Residue Replacements in a Minibinder Against a Cellulomonas HIRAN Protein

Our target is a HIRAN domain-containing protein from Cellulomonas, possibly just one domain of it.

Target sequence: MAPLRRRTPVPGHVAEGFLAAEAPALQRSFEAALRAPERAVRTPVRARLEVGHGRPGVLTLAWRNVVVGFVPPAHVTALAAQVDDAAPAALEVDGTVHRHDGLWRVWVGPVPEAGPERAAVDLDVLPAPVDTVAGVPFHGLGGPA

Starting minibinder: NKKRKKKRKILRKFKKWLKKRGLKTVPPKDIESDDISDEELNSYIELAQVYYEKGGFDPDKEQ

Computed backbone of the complex, before any changes:
């Protein structure tokens, strides 16, 4: 039996805002999600973010059907509980897509009066591939050279 | 060459996986073009790597 789809999204709660992880690796995603005027003007864009499951213990943040970030580990437990409570409906949270240091990023939840800021912990932890081609450390994609 | 062919195969699987999840297919159809640079092709492979590492994309399970 096909699962229920296209339910009204459930609004999620984010008490303390946070910066989504892995934005440098997702710039192609931001370019795909942004509309041409938004890319040109580069002022902050309000976003409805769908929270979903990635790999075990990882939550994805999708905007306009494009993954634009991941939830940092410190925030996963609280949001995962909400995702599971909302299922099969999607959980949506408010966010702000913005530019910082030449990159697109997304802030999740309430924006501080000082504006979005980078967390003290390293949010962008995925290393570049060590081979001359990006796929070398892919398990099951041809693997290491 | 063989490396470009492998990259295209990975990206075809990635596009199918994105479609199954209702996600926008980010790699453009012109990844099949002989004119695409290695740099541009590699940028899409790097994106697929992120989805492998965190997003749940597994090309070995994709047909």
């Amino acid at each position: 039996m096909a699962p229920l789809r296209r339910r009204t999204p459930v609004p999620g709660h984010v008490a303390e805002g946070f910066l989504a992880a892995e934005a440098p690796a997702l710039q192609r995603s931001f370019e795909a999600a942004l509309r041409a005027p938004e890319r040109a003007v580069r002022t902050p864009v309000r976003a409805r973010l769908e929270v979903g499951h990635g790999r075990p213990g990882v939550l994805t943040l999708a905007w306009r059907n494009v993954v634009v970030g991941f939830v940092p580990p410190a925030h996963v437990t609280a949001l995962a509980a909400q995702v599971d409570d909302a299922a099969p409906a999607a959980l949506e949270v408010d966010g702000t897509v913005h530019r910082h240091d030449g990159l697109w990023r997304v802030w999740v939840g309430p924006v501080p009066e000082a504006g979005p800021e980078r967390a003290a912990v390293d949010l962008d932890v995925l290393p570049a591939p060590v081979d001359t081609v990006a796929g070398v450390p892919f398990h099951g994609l041809g693997g290491p050279a | 060459n063989k490396k470009r062919k492998k990259k295209r195969k990975i990206l075809r699987k990635f596009k199918k996986w994105l479609k199954k999840r209702g996600l926008k297919t980010v790699p453009p159809k012109d990844i099949e073009s002989d004119d695409i640079s290695d740099e541009e092709l590699n940028s899409y492979i790097e994106l697929a790597q992120v989805y492998y590492e965190k997003g749940g994309f597994d090309p070995d399970k994709e047909q």

The structures and outcomes we discuss are all computed: plausible predictions that no measurement has verified.

We begin with E40→N, in the binder's second helix, where the glutamate only grazes target R28. The resulting mutant is predicted to bind about as tightly as the starting design, which remains our baseline. Asparagine also just brushes R28, so the lost charge was probably contributing little.

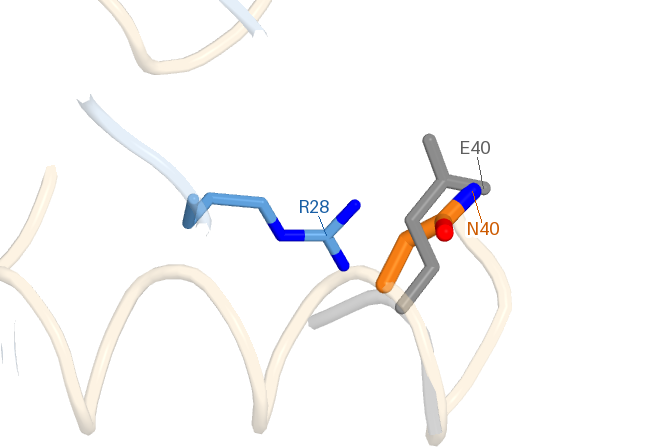
E40→N beside target R28, with the old side chain in gray, the new one in orange and target residues in blue. These views use one predicted model apiece and draw its polar contacts as dashes; a bond that most other predictions lack is treated as absent in the text.

Further along that helix comes Y52→R. The tyrosine rests against target F138 and H139, and its backbone hydrogen-bonds to target R55. Predicted affinity goes up, and this becomes the baseline. Arginine keeps the backbone bond and F138 but gives up H139, while the binder shifts and its S43 settles against target R28. The gain may come from that repositioning.

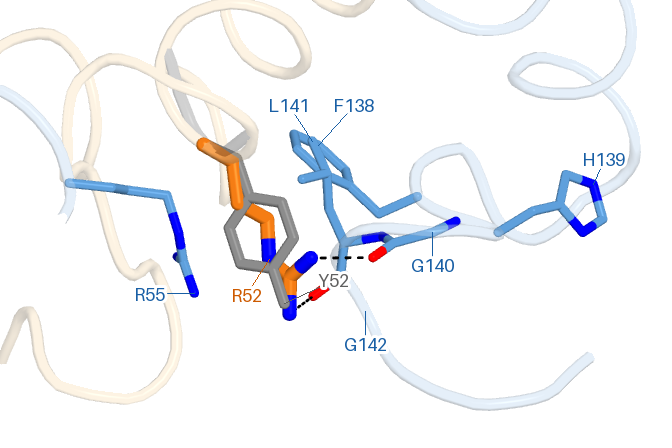
Y52→R with target R55, F138 and H139.

Next door, consider Y51→F. This tyrosine lies against target V67 and hydrogen-bonds to its backbone. Against the baseline, the predicted advantage goes to the mutant, so we keep it. The binder moves again, shedding some packing on target R28 and L126, and the ring now touches both L26 and V67 of the target. These greasy side chains apparently suit a ring with no hydroxyl.

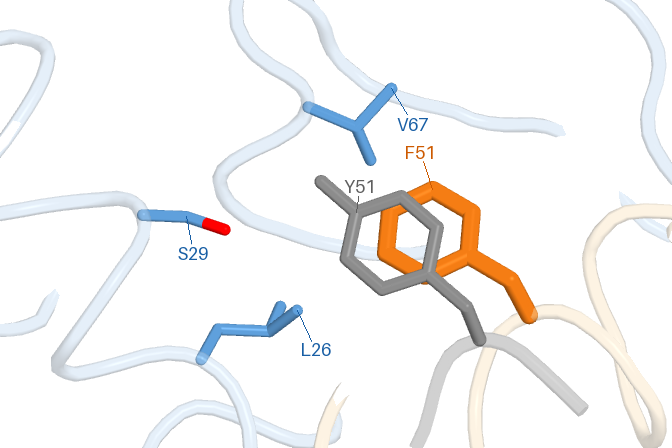
Y51→F with target L26 and V67.

Now take N1→K + E46→W + L47→F + V50→P. Binder N1 and E46 have no lasting contacts, L47 touches target L26, and V50 touches target A25 and F70. Together these replacements sharply reduce predicted binding, and the model finds no reliable placement. Proline in mid-helix is a natural suspect, though we cannot separate it from the rest.

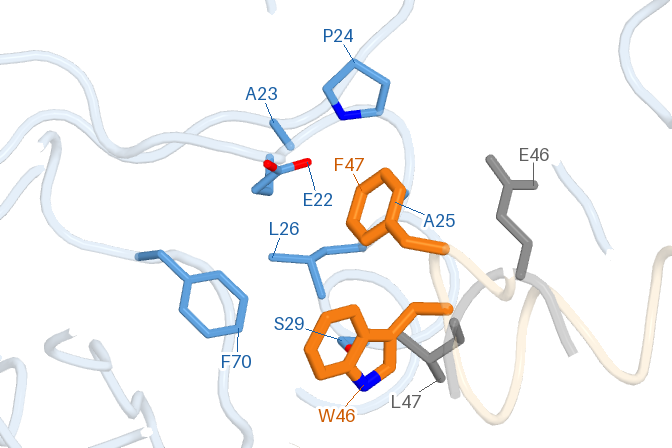
L47→F and E46→W near target A25, L26 and F70.

With Y44→L, we replace a second-helix ring that lies against target R28. The predicted affinity trails the baseline's. Leucine still reaches R28, but it presumably cannot match the attraction between an aromatic face and arginine's flat, positive tip.

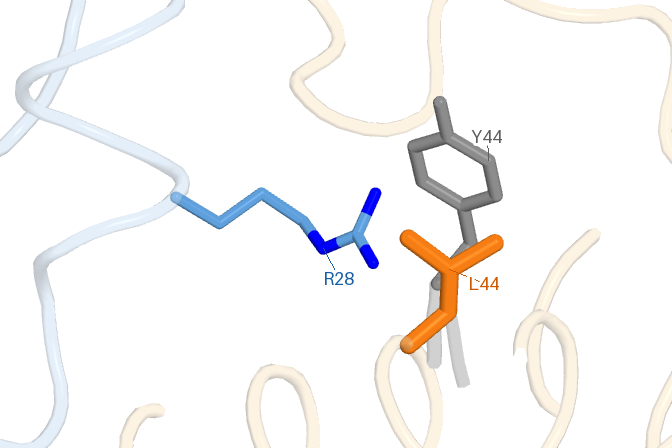
Y44→L beside target R28.

Y44→R replaces that same ring on target R28. This mutant is modelled as a far looser binder, with no dependable docking. We have probably exchanged a favorable ring contact for repulsion between two positive charges.

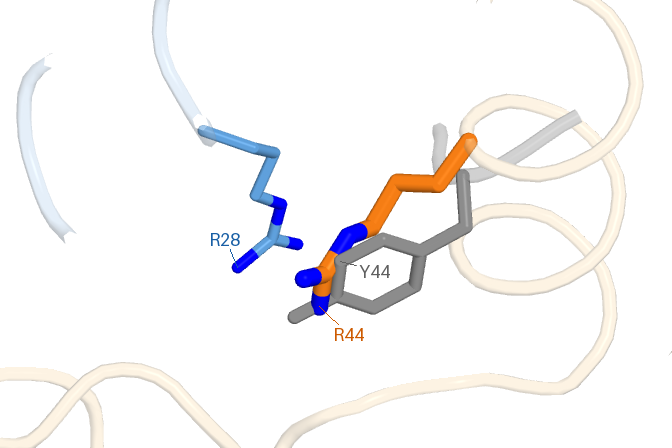
Y44→R beside target R28.

Near the end of the helix, we try K54→Y. The lysine lies against target E22 and F70, forms a salt bridge with E22, and shares a backbone hydrogen bond with target R55. Predicted affinity is essentially flat, and the baseline stays. Tyrosine loses the salt bridge, keeps the other contacts and adds target L126 and P129. Extra packing may simply offset the lost charge pair.

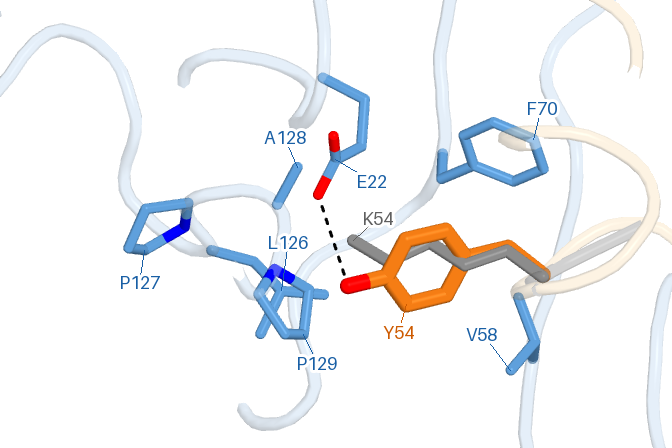
K54→Y with target E22, F70, L126 and P129.

In S43→Y + G56→P, we change a serine that hydrogen-bonds to target R28 and a loop glycine that skims target G54 and R55. The predicted advantage lies heavily with the baseline, and the mutant has no convincing placement. Tyrosine may crowd R28, or proline may restrict the turn out of the helix.

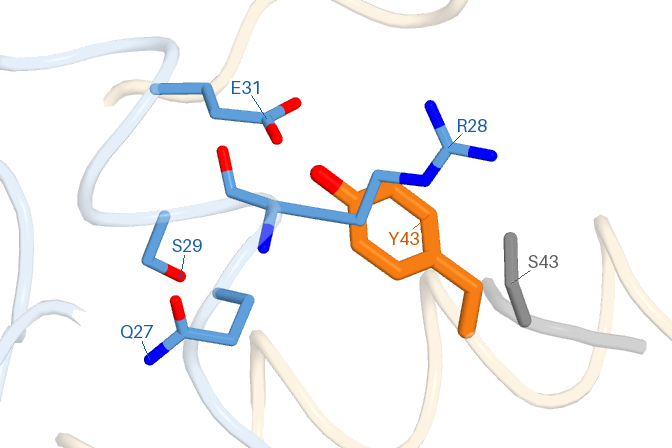
S43→Y near target Q27, R28 and S29.

F51→V replaces the ring lying on target L26 and V67. This greatly weakens predicted binding. Valine holds no lasting contact, and binder L23 loses target V67 too; new packing by binder S43 and V50 does not compensate. Being hydrophobic seems insufficient here without the reach of a ring.

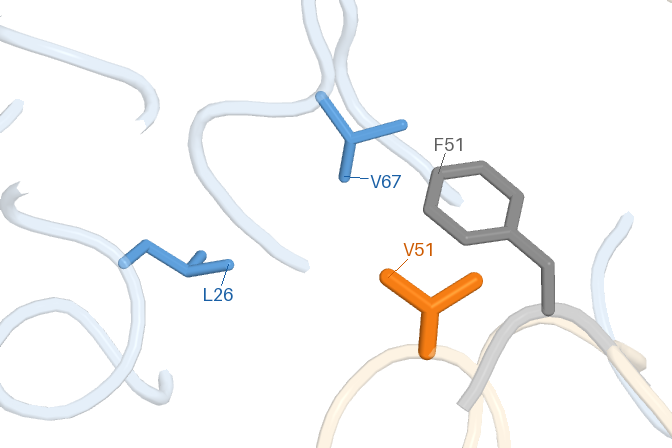
F51→V with target L26 and V67.

We return to the tyrosine on target R28 with Y44→M. The expected affinity falls short of the baseline's. The binder shifts, and methionine finds no stable partner. Like the leucine and arginine results, this suggests that R28 prefers an aromatic neighbor.

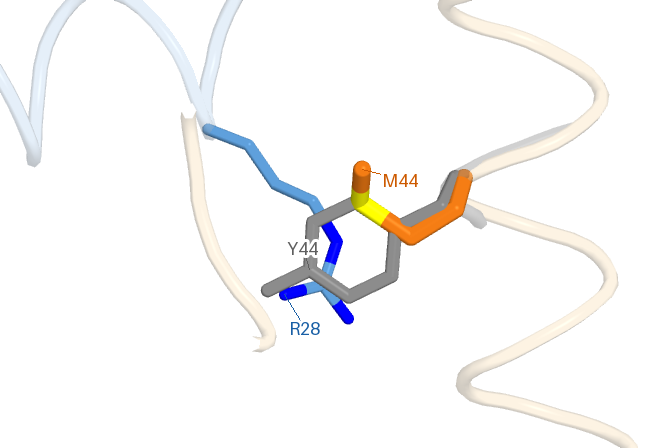
Y44→M beside target R28.

Next is V26→F + F51→V + E53→S + F57→M. In the binder, loop residue V26 touches target R28 and A32, F51 covers target L26 and V67, E53 bonds through its backbone to target R55, and F57 has no regular partner. This mutant is predicted to bind far more loosely and cannot be placed reliably. F51→V was costly alone, so we learn little about its companions.

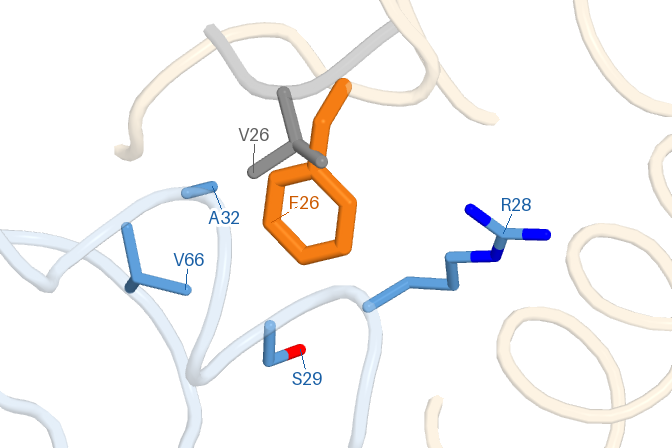
V26→F with target R28, S29, A32 and V66.

F51→P + F57→R again changes the ring on target L26 and V67, along with the unengaged loop phenylalanine. Predicted affinity drops steeply, and no trustworthy complex emerges. Proline removes the ring and may distort the helix, although the arginine could also contribute.

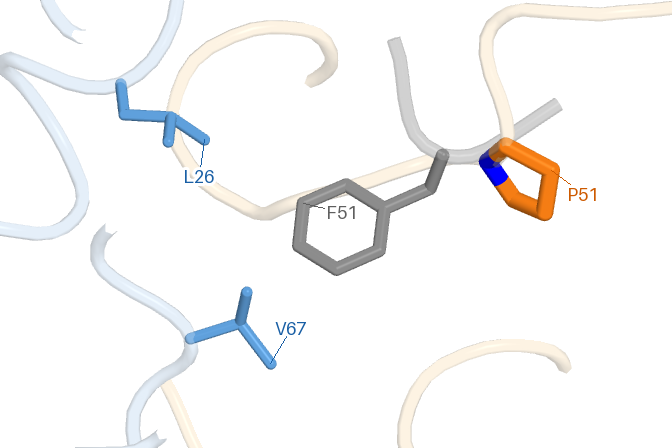
F51→P with target L26 and V67.

Now consider K54→L + G55→A. The lysine has its salt bridge to target E22 and its contact with F70, while the glycine lightly touches target G54, R55 and F70. The predicted comparison favors the mutant, our new baseline. Leucine keeps the backbone bond to target R55 and nestles among E22, V58, F70 and L126. Alanine's contacts remain light, while binder Q49 gains target P137 and a bond to the F138 backbone, and binder E53 gains target A128. Leucine may fit this largely nonpolar patch well, and alanine may steady the helix, but neither is tested alone.

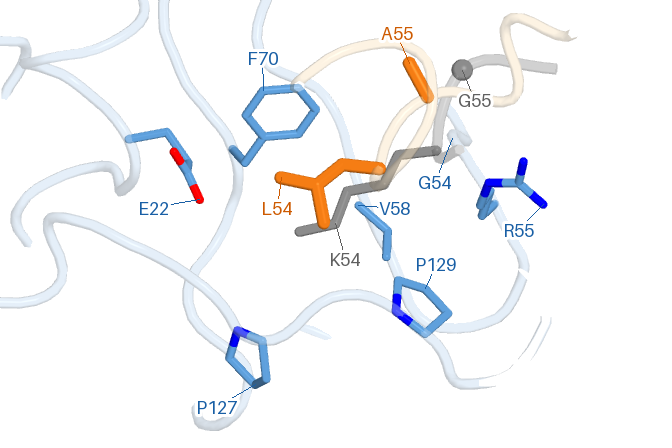
K54→L + G55→A with target E22, R55, V58 and F70.

Then we have K6→H + T25→N + E40→N + R52→Y. Binder K6, in the first helix, and T25, in the loop, lack lasting contacts, and E40 grazes target R28. Binder R52 now touches target F138 and hydrogen-bonds to R55 and the V136 backbone. This set boosts predicted binding and is carried forward. H6 reaches target L141, N40 hydrogen-bonds to target R28, and Y52 lies on target P137 and F138, keeping the R55 bond. N25 packs against target V66 and V67 and hydrogen-bonds to S29 and the V67 backbone, while neighboring L23 and K24 give up some contacts.

It is tempting to credit N25, but no mutant isolates it. Notice, too, that E40→N was neutral earlier and that R52→Y undoes an earlier gain. A replacement's value may depend on its surroundings.

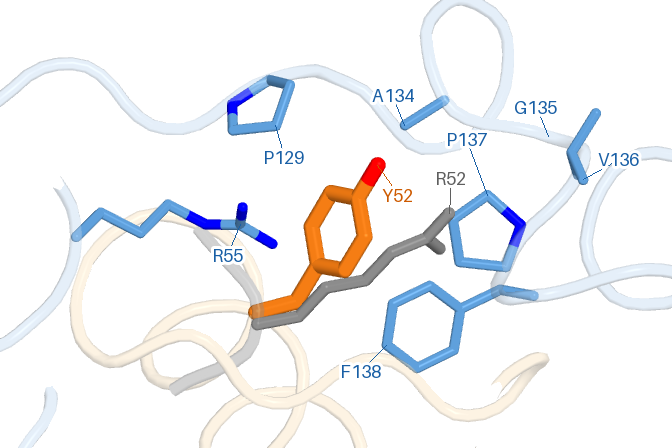
R52→Y with target R55, V136, P137 and F138.

Y44→R + I45→Y + F51→L + E53→Q changes second-helix residues that respectively lie on target R28, graze L141, cover V67 and touch A128. The computed affinity falls far below the baseline's. Binder R44 sits close to the like-charged target R28, supporting our suspicion of repulsion. Binder Y45 reaches target F138, L51 touches F70 instead of V67, and Q53 makes only glancing contacts. Y44→R could explain much of the loss, given its effect alone.

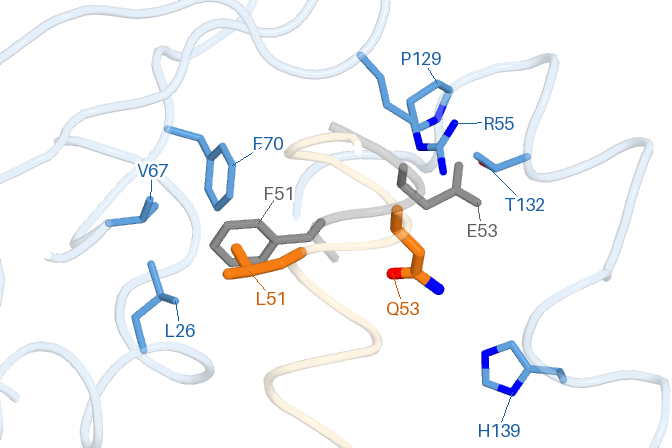
E53→Q and F51→L with target R55, V67, F70 and P129.

In E53→P + G56→A, the glutamate starts against target A128 and the glycine just brushes target R55. The mutant is expected to bind far more loosely, and its position is unresolved. Either replacement could disturb the end of the helix, where the binder's backbone bonds to R55.

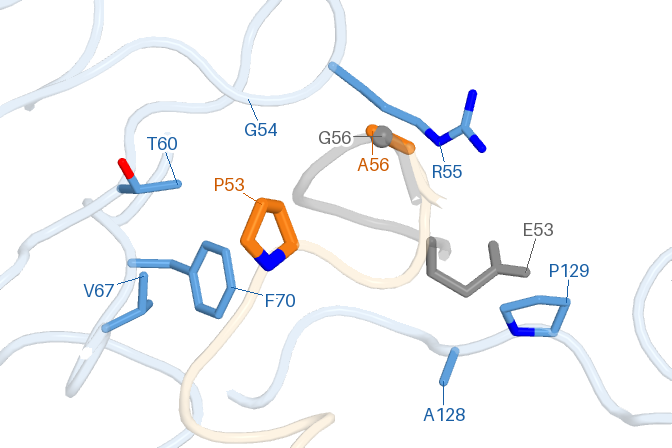
E53→P + G56→A near target G54, R55 and A128.

We turn to K7→R + L23→M + S43→L + A55→E. Binder K7 touches target L141, L23 touches V67, S43 bonds to and packs against R28, and A55 skims G54, R55, T60 and F70. Predicted affinity is down sharply, with no credible docking. Leucine cannot make serine's side-chain hydrogen bond, and glutamate may be too large for its spot, but the cause remains open.

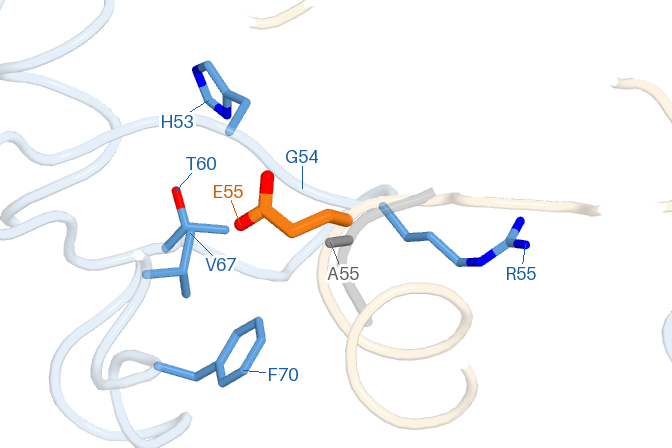
A55→E near target G54, R55, T60 and F70.

The best design overall is therefore the baseline produced by K6→H + T25→N + E40→N + R52→Y. It also carries Y51→F and K54→L + G55→A, and position 52 is back to its original tyrosine. It is predicted to bind far better than the start, with a confidently modelled interface.

Final minibinder: NKKRKHKRKILRKFKKWLKKRGLKNVPPKDIESDDISDENLNSYIELAQVFYELAGFDPDKEQ

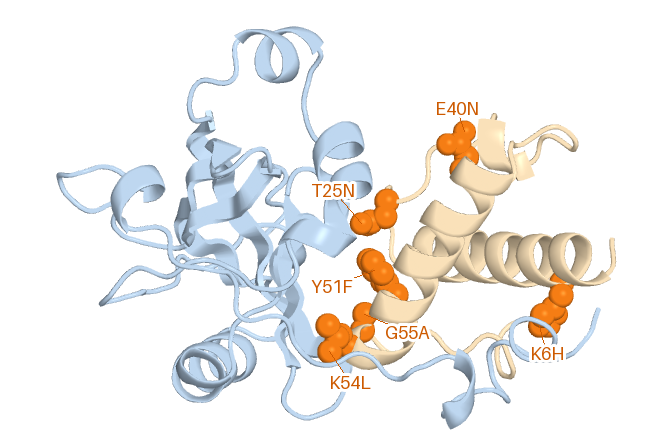
The final complex, with the target in pale blue, the binder in pale orange and side chains that differ from the start as orange spheres.

So what does this target want? The clearest predicted preferences are for rings at two binder positions: tyrosine at 44 against target R28, and phenylalanine at 51 against target V67. With less certainty, because they arrive in groups, the predictions favor leucine at 54 by target V58, F70 and L126, alanine at 55, and asparagine at 25 bonding to target S29 and the V67 backbone. In the best model, small polar residues at binder 40 and 43 hydrogen-bond to target R28, while binder 52 and 54 hold target R55 through their backbones. Target F138 is covered by binder I10, A48, Q49 and Y52, though arginine also serves at 52.

The predictions argue against positive or aliphatic side chains at binder 44 and against shrinking the ring at 51. More tentatively, since these appear only in combinations, they discourage bulk at binder 43, glutamate at 55, replacing G56, and proline in or just after the second helix.